# Nanobody substitutions against a Xanthomonadaceae HTH asnC-type domain-containing protein

The target is an HTH asnC-type domain-containing protein from Xanthomonadaceae, possibly a single domain of it: MKALDEIDRKLIALLQDDARMPVSTLAKRVELSRSAVQERLARLEAGGVISQYTVRLGKTDSSVQAWLMINHAEGFTCDDVIDLLRSLPAIRLCHSLAGDVDLLALVESPSPAGLADVRERILLHRSVASVTTAVVLRTLFDRS

The starting nanobody, numbered sequentially along its chain: EVQLVESGGGLVQAGGSLRLSCVASGITISNDKLAWYRQPPGNERDWVATILRDGTEYADSVKGRFTVSRDNAKNTLYLQMNSLEPEDTATYYCWDQTKKIWGQGTLVTVSS

Modelled complex:
Amino acid sequence: MKALDEIDRKLIALLQDDARMPVSTLAKRVELSRSAVQERLARLEAGGVISQYTVRLGKTDSSVQAWLMINHAEGFTCDDVIDLLRSLPAIRLCHSLAGDVDLLALVESPSPAGLADVRERILLHRSVASVTTAVVLRTLFDRS
Amino acid sequence: EVQLVESGGGLVQAGGSLRLSCVASGITISNDKLAWYRQPPGNERDWVATILRDGTEYADSVKGRFTVSRDNAKNTLYLQMNSLEPEDTATYYCWDQTKKIWGQGTLVTVSS
Repeated sequence: MKALDEIDRKLIALLQDDARMPVSTLAKRVELSRSAVQERLARLEAGGVISQYTVRLGKTDSSVQAWLMINHAEGFTCDDVIDLLRSLPAIRLCHSLAGDVDLLALVESPSPAGLADVRERILLHRSVASVTTAVVLRTLFDRS
Repeated sequence: EVQLVESGGGLVQAGGSLRLSCVASGITISNDKLAWYRQPPGNERDWVATILRDGTEYADSVKGRFTVSRDNAKNTLYLQMNSLEPEDTATYYCWDQTKKIWGQGTLVTVSS
């Protein structure tokens, strides 16, 4: 794995701010030719420093966002429930945690009924002891 | 006194059917996460099925053959077992996972 130089870091920062910034603009900002920038981006992508490009969708007023705090039943781990969790597209993010809560999952649903369905599906699973729901009232900021 | 009592076990030929009942007394089970487990002779207790409200889940080995249900008015959990195989021979237990209460078991023997 090659160490990142200052130009690599600047390119990454620009793309984190605007992933559709044209190569010509990137080249001006880092004071290189277009081809030099393209070669650096190809290396960052091939090396896994830039792992993917994706989109973040806007949210509607009718959508619901909630965190689910999930605890395993005795004798189980996340391995027992992970296939179920991956099968639920409303779950956008899931962490295994140290401490009193075993898993933390972010759920986004177009409706409160969809949130309830996800919660019930998880709680039904034999490896799950409890699910506690924390509905997001509003997002104060998001730097992700 | 709080207890879960299973009944309906017995001897049945392969391909046959049985319905097990688990009657709760001293508690109300209508909102609880309930399950059936079974313990084959000389083996550990294996999960069979779970019910929570209208949601059900089954072990792969019994999917399509067994149906878990409950009757809230009778405070009773059921397991309908169809197309029984000798491998289904076990002591069957009901389990209230919410309250952590086991029943005492009912023996099912499936002969070939």

Every effect reported here comes from a computer assessment of a predicted interface, so neither structures nor outcomes are measured.

Variant 1. Leu52Pro, in the binder's CDR2, is predicted to be harmful. Leu52 rests against target Leu123 and Leu124, and with proline the complex cannot be modelled reliably. Proline probably offers less hydrophobic reach and may distort the backbone. The starting design remains the parent sequence.

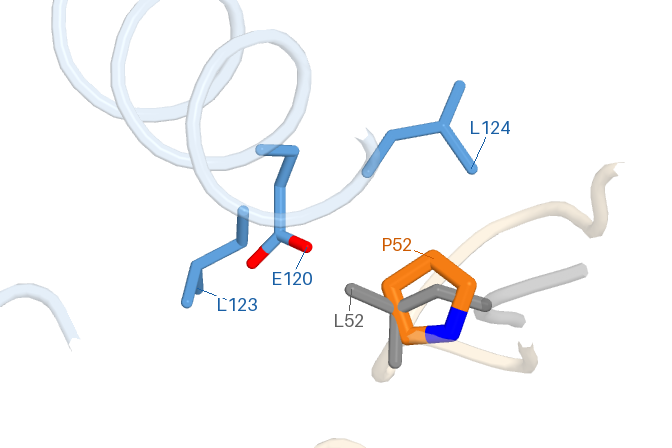
Leu52Pro beside target Glu120, Leu123 and Leu124, with the old side chain gray, the new one orange and target residues blue. Throughout, dashed lines are the polar contacts of just the one model drawn; the text goes by what most predictions agree on, which may be fewer bonds.

Variant 2. Glu57Asp + Gln97Tyr is predicted to be advantageous and becomes the parent sequence. In CDR2, the shorter Asp57 keeps contact with target Leu124 but loses His125. In CDR3, Gln97 hydrogen-bonds to the target backbone at Val128, whereas Tyr97 bonds to the backbone at Arg126 and lies against Ala73 and Arg126. The ring's added packing may explain the gain, but neither substitution is tested alone.

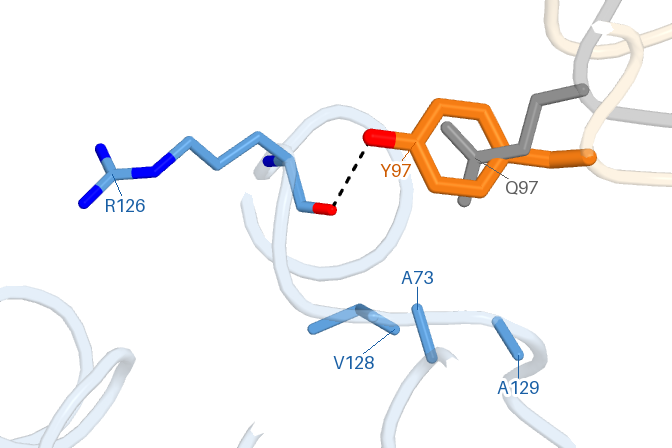
Gln97Tyr with target Ala73, Arg126, Val128 and Ala129.

Variant 3. Gly55Trp, in CDR2, is predicted to be tolerated, with no clear change, and is not kept. Glycine only grazes target Leu124, while tryptophan packs against it. The binder shifts, bringing its Tyr37 onto target Glu74 and its Trp47 onto target Phe76. Meanwhile, binder Lys33 and Asp57 stop packing against Leu124, and Tyr97 loses its hydrogen bond, so gains and losses may cancel.

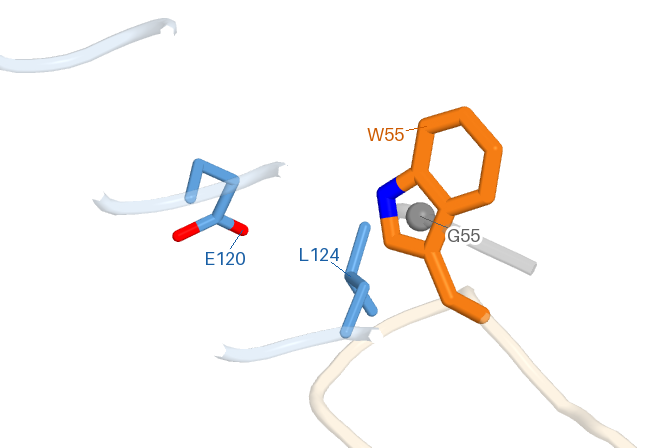
Gly55Trp with target Glu120 and Leu124.

Variant 4. Tyr97Arg is predicted to be severely damaging and is discarded. No dependable binding arrangement emerges. The substitution removes the ring that meets target Ala73 and Arg126, and may place a repelling positive charge beside that arginine.

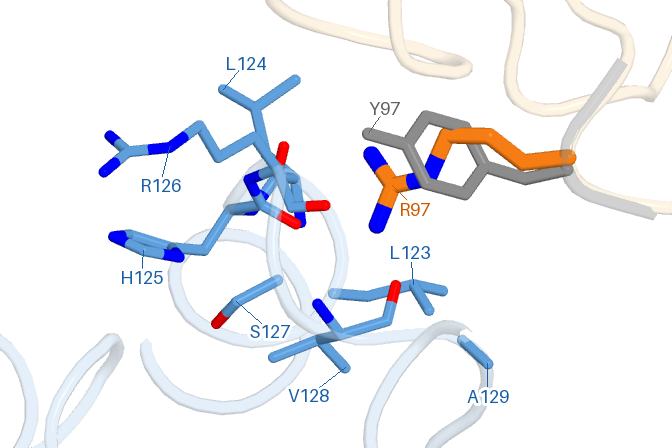
Tyr97Arg laid onto the earlier design's pose, with target residues Leu123 through Ala129.

Variant 5. Together, Arg53Glu + Tyr97Lys are predicted to be very harmful, and the parent sequence stands. Binder Arg53, in CDR2, forms a salt bridge with target Glu120 that glutamate cannot make, while lysine replaces the ring near target Arg126 with a positive charge. The binder's placement becomes uncertain, and this variant cannot separate the two effects.

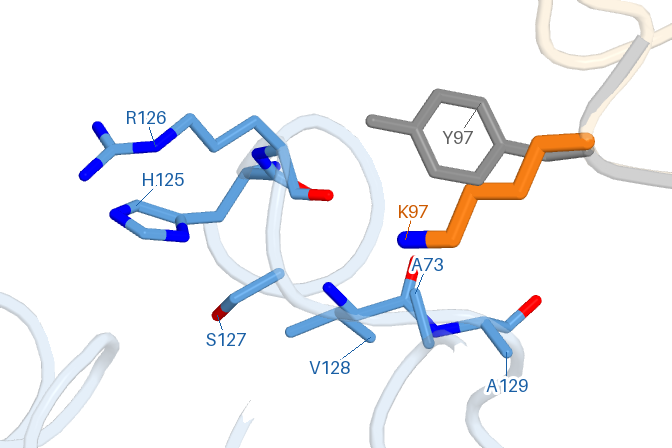
Tyr97Lys laid onto the earlier design's pose, with target Ala73 and His125 through Ala129.

Variant 6. For Leu52Met, the predicted effect is strongly damaging, so leucine stays. The variant has no trustworthy modelled complex. Methionine is also hydrophobic, which suggests that target Leu123 and Leu124 favor leucine's branched shape over a longer, more flexible chain.

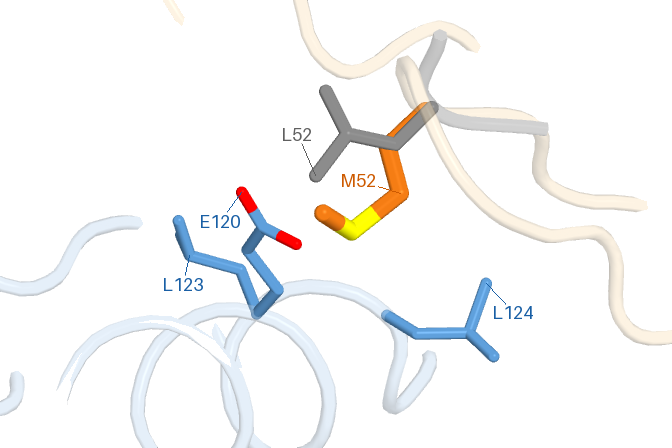
Leu52Met with target Glu120, Leu123 and Leu124.

Variant 7. Trp95Arg, in CDR3, is predicted to be highly advantageous and joins the parent sequence. Tryptophan has no consistent partner, whereas arginine forms a salt bridge with target Glu74. The binder repositions: framework Tyr37 packs against Glu74 and hydrogen-bonds to its backbone, and framework Trp47 meets target Phe76. Binder Lys33 and Asp57 give up packing against target Leu124, and Tyr97 loses its hydrogen bond. Variant 3 makes the same surrounding exchanges without benefit, which points to the salt bridge as the likely source of the gain.

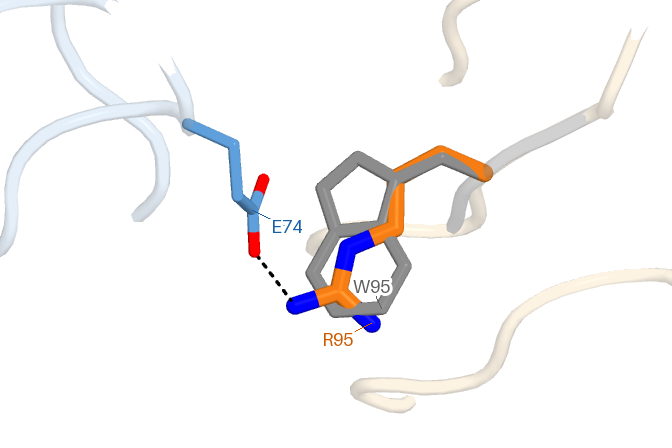
Trp95Arg with target Glu74, the old binder laid onto the new pose.

Variant 8. Arg95Tyr + Tyr97Asn is predicted to be very harmful and is dropped. Tyr95 loses the salt bridge to target Glu74. Tyr97 sits against target Ala73 and Ala129 in the parent sequence, but the smaller, polar Asn97 only brushes Ala129. The binder also moves, undoing its framework contacts with Glu74 and Phe76. Either substitution could contribute.

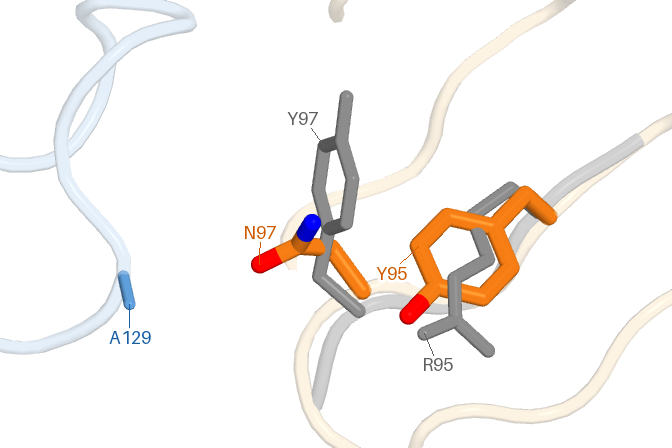
Arg95Tyr + Tyr97Asn with target Ala129, the old binder laid onto the new pose.

Variant 9. In CDR1, Lys33Ile is predicted to be severely damaging, and lysine is retained. Lys33 hydrogen-bonds to the target backbone at Leu123, His125 and Val128, where a helix gives way to a loop. Its amine suits exposed carbonyl oxygens, and isoleucine's side chain cannot donate such bonds, which probably explains why the prediction finds no convincing placement.

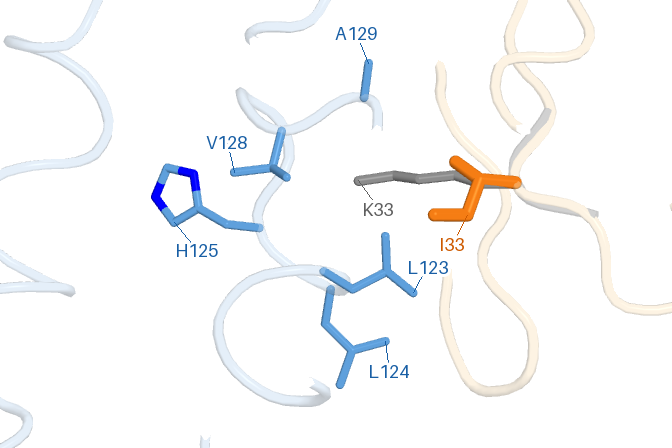
Lys33Ile laid onto the earlier design's pose, with target Leu123, Leu124, His125, Val128 and Ala129.

Variant 10. The combination Leu52Val + Tyr97Met is predicted to be highly damaging and is set aside. Its binding geometry is unresolved. Valine may be too short to reach target Leu123 and Leu124, and methionine lacks the flat ring that covers target Ala73 and Ala129, but their shares of the loss are unknown.

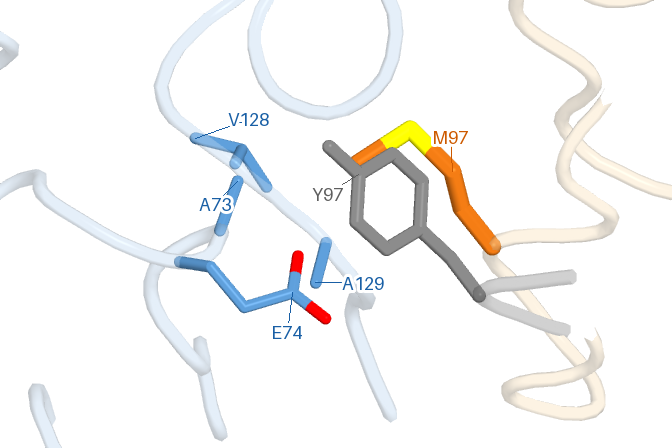
Tyr97Met with target Ala73, Glu74, Val128 and Ala129.

Variant 11. On its own, Arg95Tyr is predicted to be very harmful, so arginine stays. The salt bridge to target Glu74 disappears, and tyrosine finds no lasting contact in its place. Like tryptophan before it, tyrosine offers aromatic bulk where the target appears to favor a positive charge.

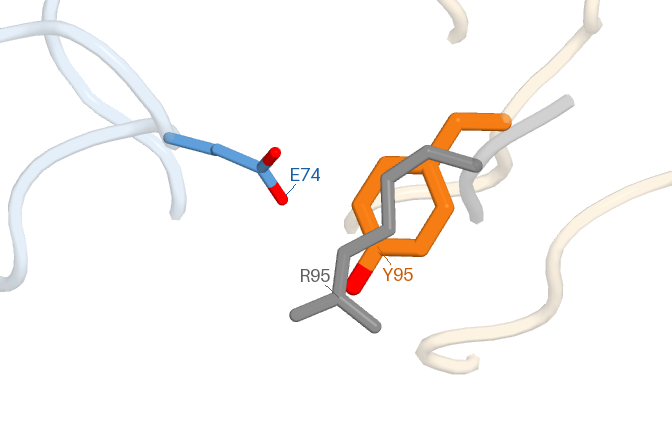
Arg95Tyr with target Glu74.

Variant 12. Leu52Glu is predicted to be strongly damaging and is not adopted. The binder can no longer be placed with confidence. A carboxylate is costly to strip of water, and the hydrophobic side chains of target Leu123 and Leu124 probably offer it nothing in return.

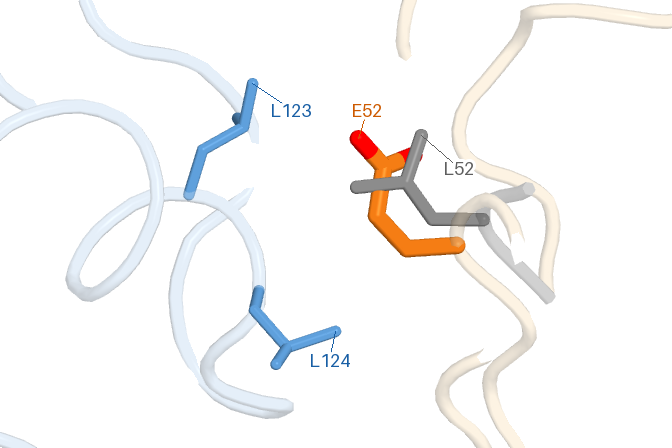
Leu52Glu with target Leu123 and Leu124.

Variant 13. With Arg53His + Tyr97Val, the predicted effect is very harmful, leaving the parent sequence unchanged. His53 loses the salt bridge to target Glu120 and makes no stable replacement contact. Val97 still touches target Ala129 but no longer reaches Ala73. Either loss could matter, since they arrive together.

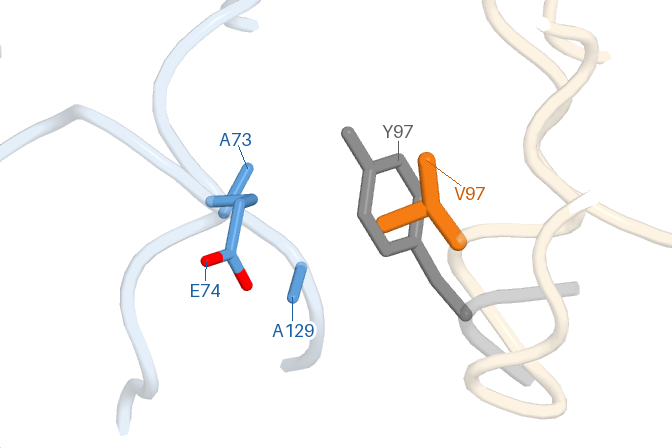
Tyr97Val with target Ala73, Glu74 and Ala129.

Variant 14. Tyr97Leu is predicted to be severely damaging, and tyrosine is kept. Tyrosine spans target Ala73 and Ala129, whereas leucine yields no reliable complex. Hydrophobicity alone seems insufficient here, and the ring's shape, its reach or its hydroxyl may be needed.

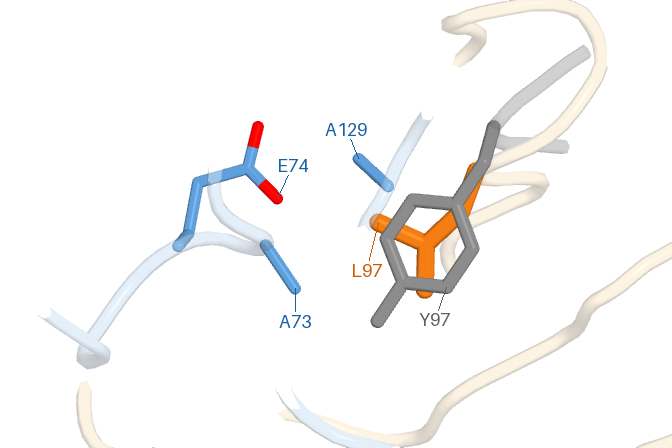
Tyr97Leu with target Ala73, Glu74 and Ala129.

Variant 15. Gly55Trp, now alongside Arg95, is predicted to be helpful and enters the parent sequence. Glycine makes no persistent contact, while tryptophan lies against target Leu124 and His125. Binder Tyr58 also gains a backbone hydrogen bond to target Arg126. The contrast with variant 3 may arise because the binder has already shifted, so the indole adds contacts without costing others.

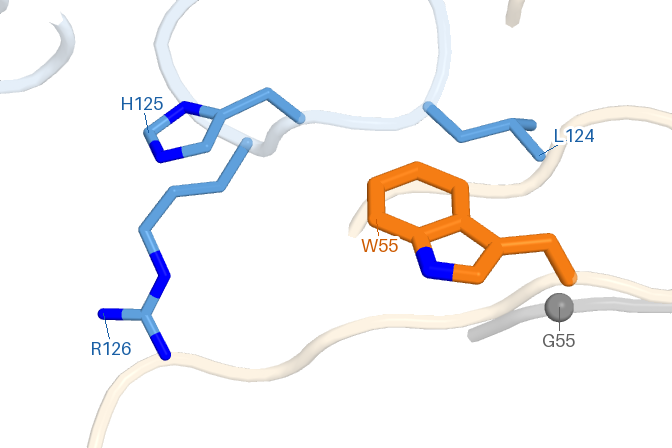
Gly55Trp with target Leu124, His125 and Arg126.

Variant 16. Leu52Ala is predicted to be very harmful and is discarded. Alanine loses the packing against target Leu123 and Leu124, presumably because a methyl group cannot fill the space. Binder Trp55 gains a hydrogen bond to the Leu124 backbone, but binder Tyr58 loses its bond to target Arg126.

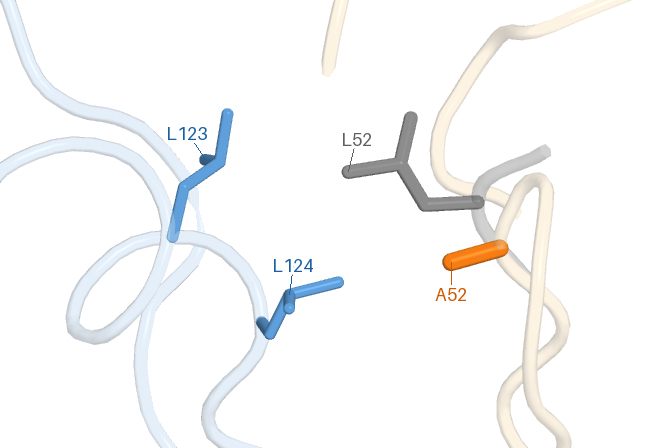
Leu52Ala with target Leu123 and Leu124.

Variant 17. The pair Arg53Ser + Asp57Pro is predicted to be strongly damaging and is not carried forward. In the parent sequence, Arg53 pairs with target Glu120, and Asp57 now packs against target Arg126 and forms a salt bridge with it. The variant removes both binder charges and has no credible docked arrangement. Proline may also strain CDR2, though its effect is not isolated.

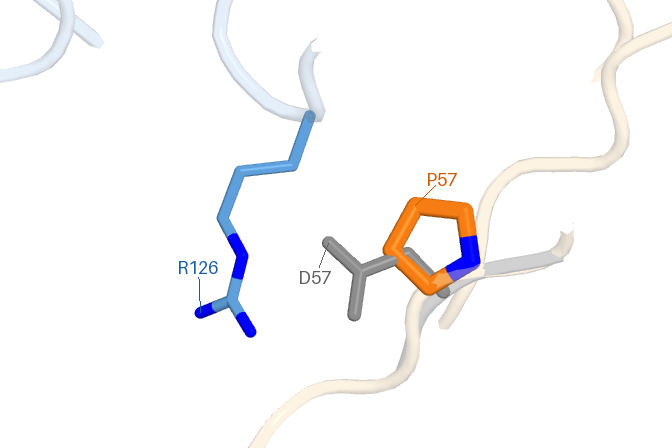
Asp57Pro laid onto the earlier design's pose, with target Arg126.

Variant 18. Arg53Glu alone is predicted to be harmless but brings no clear gain, so arginine stays. The salt bridge to target Glu120 is lost, and glutamate has no regular partner. That bridge therefore seems dispensable here. This casts suspicion on the accompanying substitutions in variants 5, 13 and 17, although those variants differ in parent sequence or in the residue placed at 53.

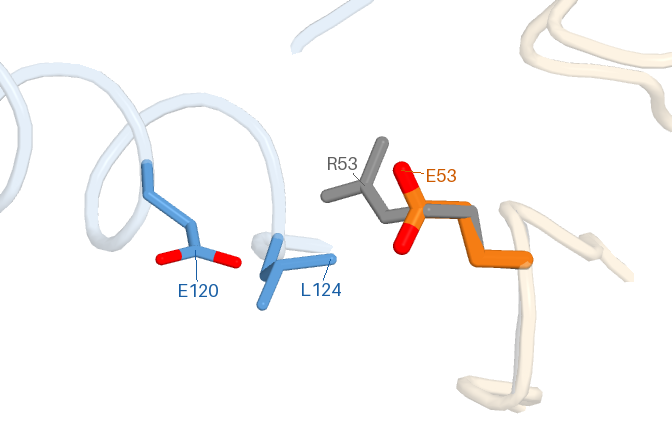
Arg53Glu with target Glu120 and Leu124.

The best design overall is variant 15, carrying Gly55Trp + Glu57Asp + Trp95Arg + Gln97Tyr, a set predicted to be highly advantageous over the start and to give a confidently modelled interface: EVQLVESGGGLVQAGGSLRLSCVASGITISNDKLAWYRQPPGNERDWVATILRDWTDYADSVKGRFTVSRDNAKNTLYLQMNSLEPEDTATYYCRDYTKKIWGQGTLVTVSS

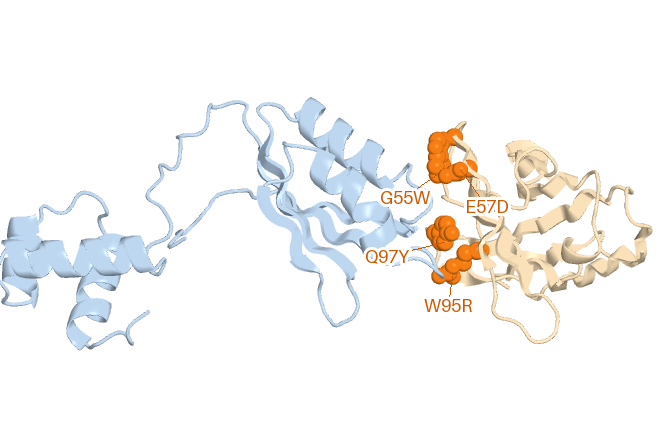
The whole final complex, with the target pale blue, the binder pale orange and side chains that differ from the start as orange spheres.

The predictions favor a binder that engages both the target stretch from Leu123 to Ala129 and the loop bearing Ala73, Glu74 and Phe76. Single substitutions give the strongest support to four binder positions. Lys33 donates hydrogen bonds to the target backbone, Leu52 fits its branched side chain against Leu123 and Leu124, Arg95 supplies a positive charge for Glu74, and Tyr97 lays a ring across Ala73 and Ala129.

With Arg95 present, a large aromatic at binder position 55 adds useful packing against target Leu124 and His125. Binder Asp57 and Tyr58 engage target Arg126, and the framework contributes Tyr37 and Trp102 at target Glu74 and Trp47 at target Phe76 and Arg126, though none of these is tested alone. Binder Lys63 lies near the like charge of Arg126, with unknown effect, while position 53 tolerates charge reversal in the final design.

The predictions argue against replacing Lys33 with a hydrophobic residue, putting an aromatic at 95, or exchanging Tyr97 for a basic or aliphatic side chain. Position 52 appears especially particular, with smaller, more flexible, charged and proline replacements all predicted to be damaging.